Nanobody variants against the PpiC domain of PrsA

The target is the PpiC domain of the foldase PrsA from Lactococcus lactis subsp. cremoris.

Target sequence: QPKVTVQHILTSDEDTAKQVISDLAAGKDFAMLAKTDSIDTATKDNGGKISFELNNKTLDATFKDAAYKLKNGDYTQTPVKVTDGYEVIKMIN

Starting nanobody, numbered sequentially: QLQLVESGGGLVQAGGSMRLSCAASRNIIDLQYGWHRQAPGKQRELVAKIYKGETYYADSVKGRFTISRDNTKNTVYLQMNSLKVEDTAVYYCAAKDFPLTRPYWGQGTQVTVSS

Co-folded model of the target and the binder:
């Protein structure tokens, strides 16, 4: 089963996610921003990294649609609305 | 399949307290649990979540609400103190297998706070 690895930052509101995107565009490190700004306690201290199978059937649909459009190294240019708030997503592989 | 059943909702006066319970249908110790709420005419919003003792609270409830869990009873709780009329909503328990997955949802329990 092929695997997908992303980095992600979950924020409670859209404006915070927009600030994260602006910080990324300014060259700040994704892993550092995950540690400081993400509310996802499961991944924030590991750079926001998470891996899953390409055909995982339990993924949030809006996350999947946004993430699978990204090329490796790219990140979402607008916040992605998900169940717990807003995501900023970077494709690693 | 995981089923979640909320209980403990009802009518309460502003300033009062209420405790919600969420019973899970099987033993899944490593899940992320959360409480969401949906007020009339509004979108469902995250209120609190807990994962292995780490908690998060929305700003609107910080200092008033406490999420906790009892792994021996497969139950998650939301203690709500100093309730306000704006806390009136249907409260939903949620669980996730891991981040970025769709939650399992309960049916919801109504909380009504009267002035």
């Amino acid at each position: 089963q092929p695997k997908v690895t992303v980095q992600h930052i979950l924020t409670s509101d859209e404006d915070t996610a927009k600030q994260v995107i602006s910080d990324l565009a300014a060259g700040k490190d994704f892993a550092m921003l995950a540690k400081t700004d993400s509310i996802d306690t499961a991944t924030k201290d590991n750079g926001g990294k998470i891996s899953f199978e390409l055909n995982n059937k339990t993924l949030d649909a809006t996350f999947k649609d946004a993430a699978y459009k990204l090329k490796n190294g790219d990140y979402t240019q607008t916040p992605v609305k998900v169940t717990d708030g807003y995501e900023v997503i970077k494709m690693i592989n | 399949q995981l089923q979640l059943v909320e209980s403990g909702g009802g009518l309460v006066q502003a300033g009062g307290s209420m405790r919600l319970s969420c019973a899970a249908s099987r033993n899944i110790i490593d899940l992320q649990y959360g409480w969401h709420r949906q007020a009339p005419g509004k979108q469902r919003e995250l209120v609190a979540k807990i994962y292995k003792g780490e908690t998060y609270y929305a700003d609107s409830v910080k200092g008033r609400f406490t999420i906790s869990r009892d792994n021996t009873k497969n139950t998650v709780y939301l203690q709500m103190n100093s309730l306000k009329v704006e806390d009136t909503a249907v409260y939903y328990c949620a669980a996730k297998d891991f981040p970025l997955t769709r939650p399992y949802w309960g049916q919801g329990t109504q909380v009504t706070v009267s002035s």

All structures and binding effects here are predictions from evaluating modelled interfaces, not measurements.

1. Q: The starting nanobody is the current lead. What do F98V and L100D in CDR3 do? A: The design ranks far worse. In the lead, Phe98 rests on target Ile50 and Phe52, while Leu100 contacts target His8 and Phe63 and shares a backbone hydrogen bond with Asp60. The variant has no reliable pose. Burying a carboxylate on this largely nonpolar surface is probably costly, but neither mutation is isolated.

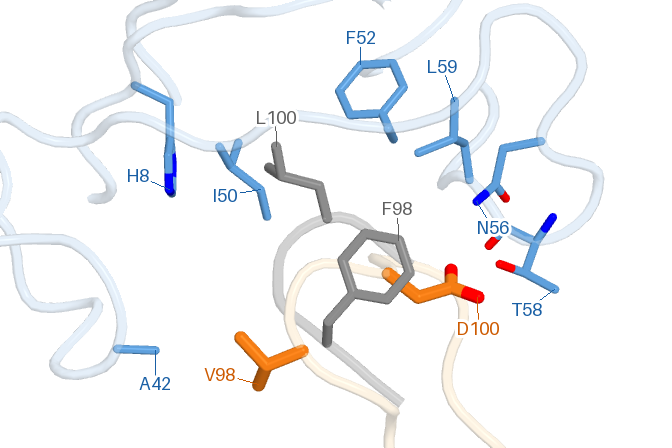
L100D and F98V laid onto the earlier pose, with old side chains gray, new ones orange, and target residues including His8, Ile50 and Phe52 blue. The close-ups each come from a single predicted structure, whose polar contacts are dashed; the discussion ignores those that don't recur across predictions.

2. Q: How does D30Y in CDR1 fare together with F98G? A: The ranking is about the same, and the current lead stays. Binder position 30 makes no lasting target contact either way. Gly98 gives up target Ile50 and Phe52, and binder Pro99 loses target Asp40, which suggests that the ring at 98 is dispensable.

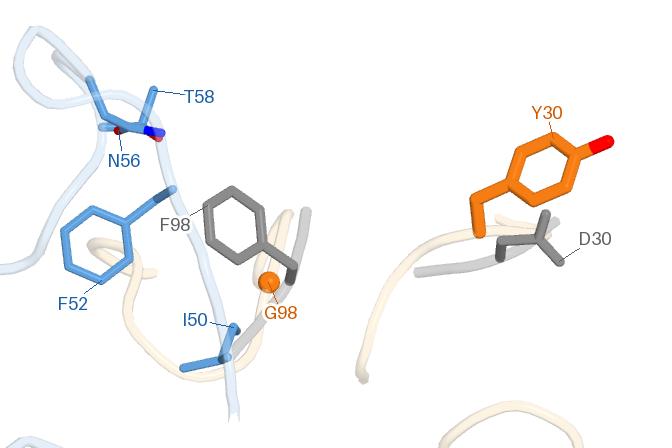
F98G and D30Y, shown with target Ile50, Phe52, Asn56 and Thr58.

3. Q: What follows from Y51T in CDR2 plus K96H in CDR3? A: Predicted affinity decreases sharply. The lead's Tyr51 lies against target Ala42, and its Lys96 forms a salt bridge with target Asp84. The variant cannot be placed confidently. Threonine has less reach and histidine is mostly neutral, so either could be responsible.

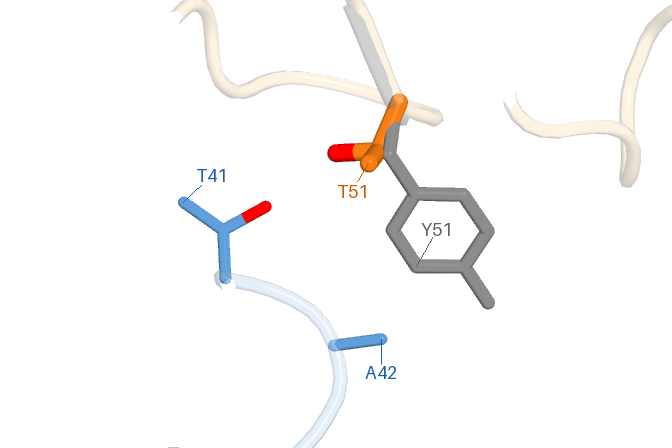
Y51T laid onto the earlier pose, beside target Thr41 and Ala42.

4. Q: What does Y51K do alone? A: It is computed to be strongly unfavorable. The ring that covered target Ala42 is gone, and no dependable pose emerges. A flexible, charged lysine is probably a poor substitute for a flat aromatic face against this loop.

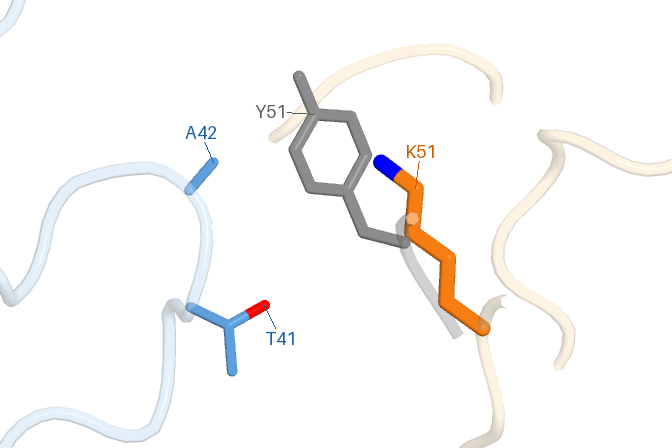
Y51K, shown with target Thr41 and Ala42.

5. Q: How does a design with K96S and L100V compare? A: It ranks far worse, and its placement is uncertain. Serine cannot reproduce the salt bridge to target Asp84, while valine shortens the side chain that met target His8 and Phe63. Losing the charge is the more drastic chemical change, though this pair cannot separate the two.

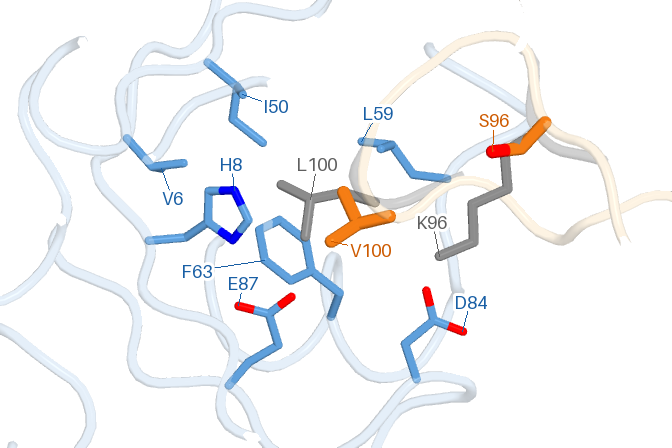
L100V and K96S, with target residues including His8, Phe63 and Asp84.

6. Q: What happens with R102Q and P103S in CDR3? A: The predicted effect is strongly negative. The lead's Arg102 hydrogen-bonds to the backbone of target Lys57, Thr58 and Leu59 and lies against Thr58, while its Pro103 rests on target Thr83. No convincing complex is modelled for the variant. Glutamine's shorter reach, the loss of proline's rigidity, or both may unsettle CDR3.

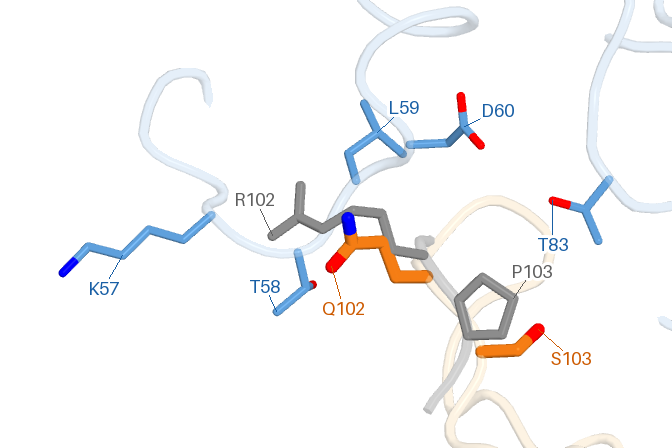
R102Q and P103S, with target Lys57, Thr58, Leu59, Asp60 and Thr83.

7. Q: What is the effect of E54D in CDR2? A: Predicted affinity increases, and this design becomes the current lead. Both glutamate and aspartate sit against target Thr41, so the contacts do not explain the gain. The shorter side chain may give up less freedom on binding.

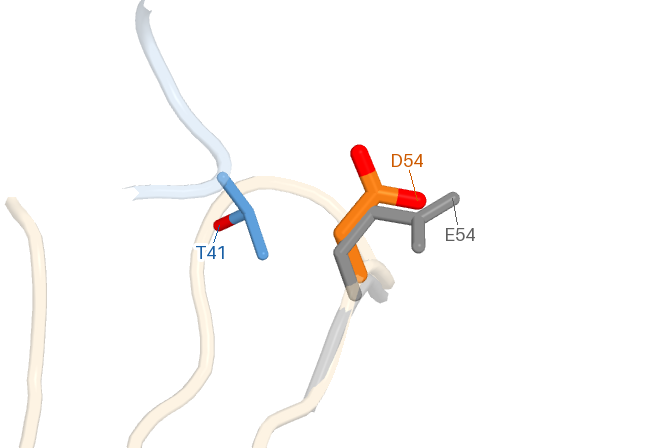
E54D beside target Thr41.

8. Q: How does the current lead respond to K96Y and P103G? A: The pair is computed to be highly unfavorable. It removes the charge paired with target Asp84 and the ring resting on target Thr83, leaving no trustworthy pose. Every replacement of binder Lys96 so far accompanies a large drop, though always alongside another mutation.

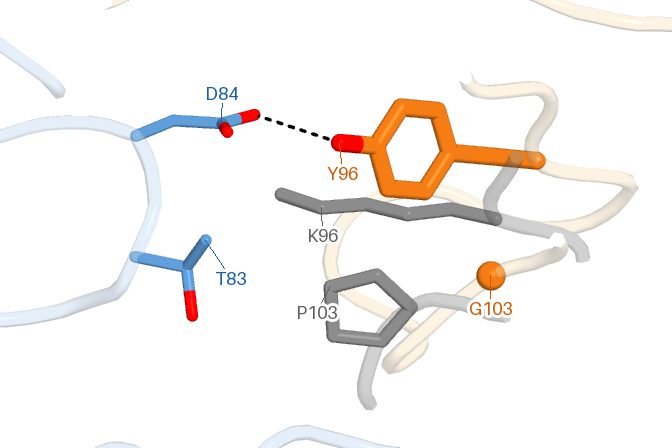
K96Y and P103G, with target Thr83 and Asp84.

9. Q: Where does D54L rank? A: It ranks worse, so the binder keeps Asp54. Leucine still touches target Thr41, and no lost contact accounts for the decline. Since aspartate also outranks glutamate, a short, polar side chain seems to suit this spot.

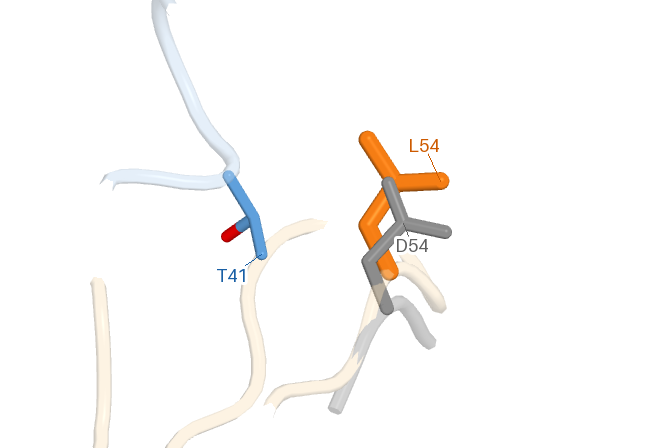
D54L beside target Thr41.

10. Q: What does L100R do? A: Predicted affinity decreases steeply. Leucine fits against target His8 on a strand and Phe63 on a helix, whereas the arginine variant finds no settled pose. Its length and charge are probably both hard to accommodate there.

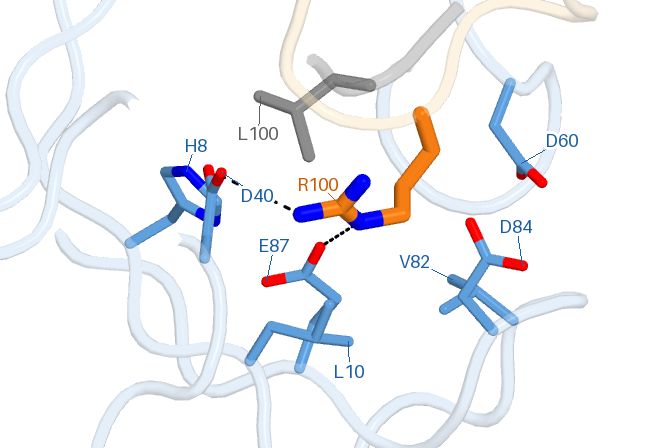
L100R, with target residues including His8, Leu10, Asp60 and Glu87.

11. Q: What about F98Y combined with L100Y? A: This design ranks far worse. The lead's Phe98 meets target Ile50 and its Leu100 meets target His8 and Phe63, but the tyrosines cannot be located reliably. Each adds a hydroxyl, and position 100 also gains a bulky ring, so crowding or a buried polar group may be the cause.

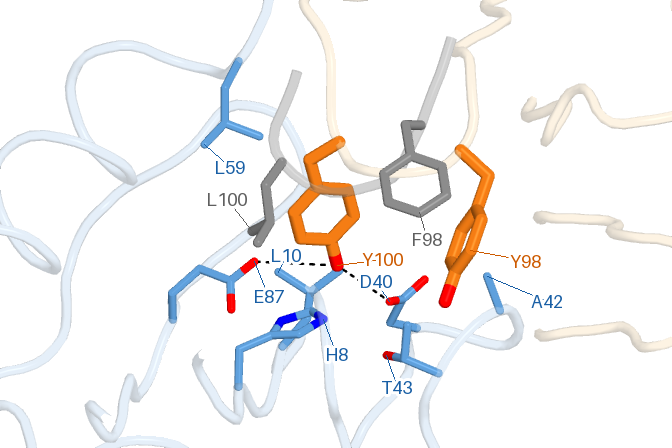
L100Y and F98Y, with target residues including His8, Asp40 and Leu59.

12. Q: How does L100W fare? A: Its predicted effect is strongly negative, and the pose becomes uncertain. Tryptophan is largely nonpolar, like the leucine it replaces against target His8 and Phe63, so this single mutation points to a limit on size or shape.

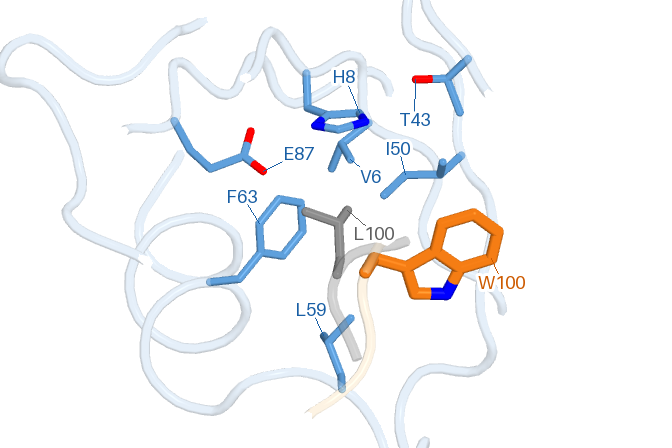
L100W, with target residues including His8, Ile50, Leu59 and Phe63.

13. Q: What results from L100V with T101S in CDR3? A: The design ranks better and becomes the current lead. Val100 retains target His8, Phe63 and the backbone bond to Asp60, and adds contact with target Leu59. Ser101 touches target Thr58 as threonine did. Compact valine may fit more snugly, although the gain belongs to the pair. In hindsight, K96S is the likelier problem in design 5.

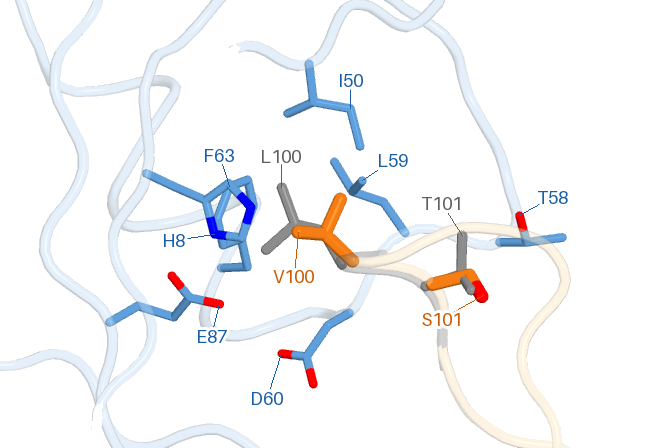
L100V and T101S, with target residues including His8, Thr58, Leu59 and Phe63.

14. Q: What does F98S do to the current lead? A: It is computed to be favorable and is carried forward. Phe98 lay against target Ile50, Asn56 and Leu59, whereas serine only grazes Ile50. Binder Val100, however, now reaches target Ile50 and Phe52. Removing the ring plausibly lets valine settle further into the hydrophobic patch.

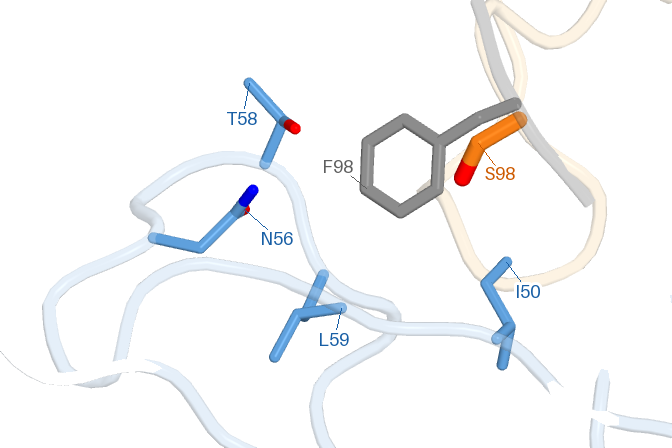
F98S, with target Ile50, Asn56, Thr58 and Leu59.

15. Q: How do S98N and R102P perform together? A: Predicted affinity decreases greatly. Asn98, like serine, brushes target Ile50, and also Thr58. Pro102 contacts target Leu59 and Asp60 but lacks arginine's hydrogen bonds to the backbone of target Lys57 and Thr58. Binder Leu46 also loses target Asp84, and binder Val100 loses target Phe52. Proline cannot donate hydrogen bonds, making it the likelier cause, though it is not tested alone.

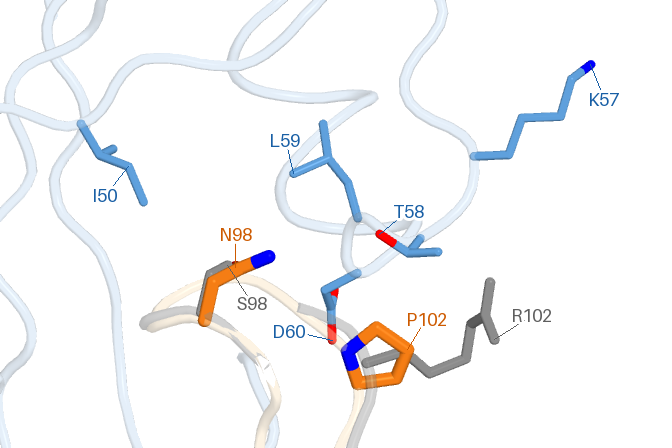
R102P and S98N, with target Ile50, Lys57, Thr58, Leu59 and Asp60.

16. Q: What comes of Y33M in CDR1 with D97E in CDR3? A: The predicted effect is positive, and both are kept. Binder position 33 has no persistent target contact before or after. Asp97 had none either, and the longer Glu97 only skims target Thr58. So small a contact change leaves the gain unexplained.

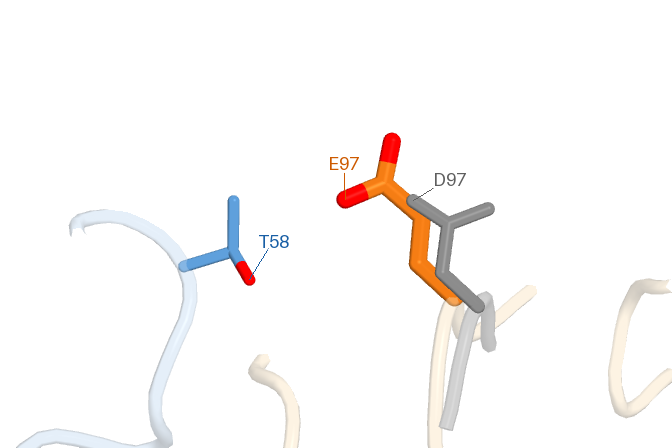
D97E beside target Thr58.

The best design overall is design 16, carrying Y33M, E54D, D97E, F98S, L100V and T101S. It ranks far better than the start, and its interface is predicted with confidence.

Final sequence: QLQLVESGGGLVQAGGSMRLSCAASRNIIDLQMGWHRQAPGKQRELVAKIYKGDTYYADSVKGRFTISRDNTKNTVYLQMNSLKVEDTAVYYCAAKESPVSRPYWGQGTQVTVSS

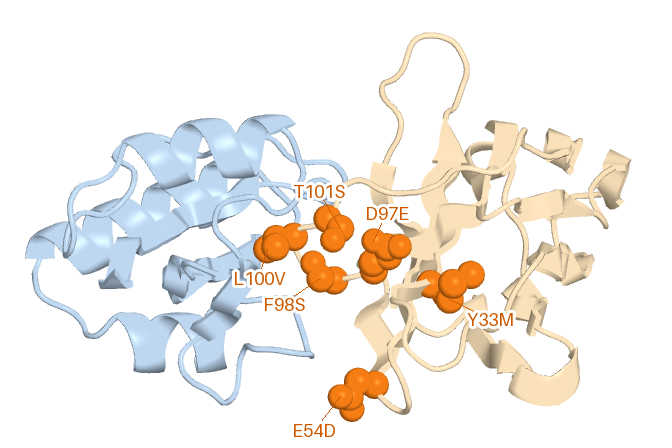
The final complex, with the target pale blue, the binder pale orange, and side chains that differ from the start as orange spheres.

For this target, the predictions favor a compact hydrophobic residue at binder position 100, with valine meeting target Ile50, Phe52, Leu59 and Phe63 and bonding through its backbone to Asp60. Beside it, they favor a small serine at 98, while Pro99 rests on target Asp40 and Ile50.

The best-ranked designs also hold the surrounding target loops. Binder Lys49 and Lys96 supply positive charge to target Asp84, supported by framework His36 and Leu46. Binder Arg102 hydrogen-bonds to the target backbone at Lys57 and Thr58, and binder Pro103 and Trp105 cover target Thr83. In CDR2, aromatic Tyr51 and Tyr56 meet target Ala42 and Ile39 respectively, and a short aspartate at 54 suits target Thr41.

The predictions disfavor arginine or tryptophan at binder position 100, lysine at 51 and leucine at 54. Replacing binder Lys96, Arg102 or Pro103 also looks risky, although that evidence comes only from paired mutations.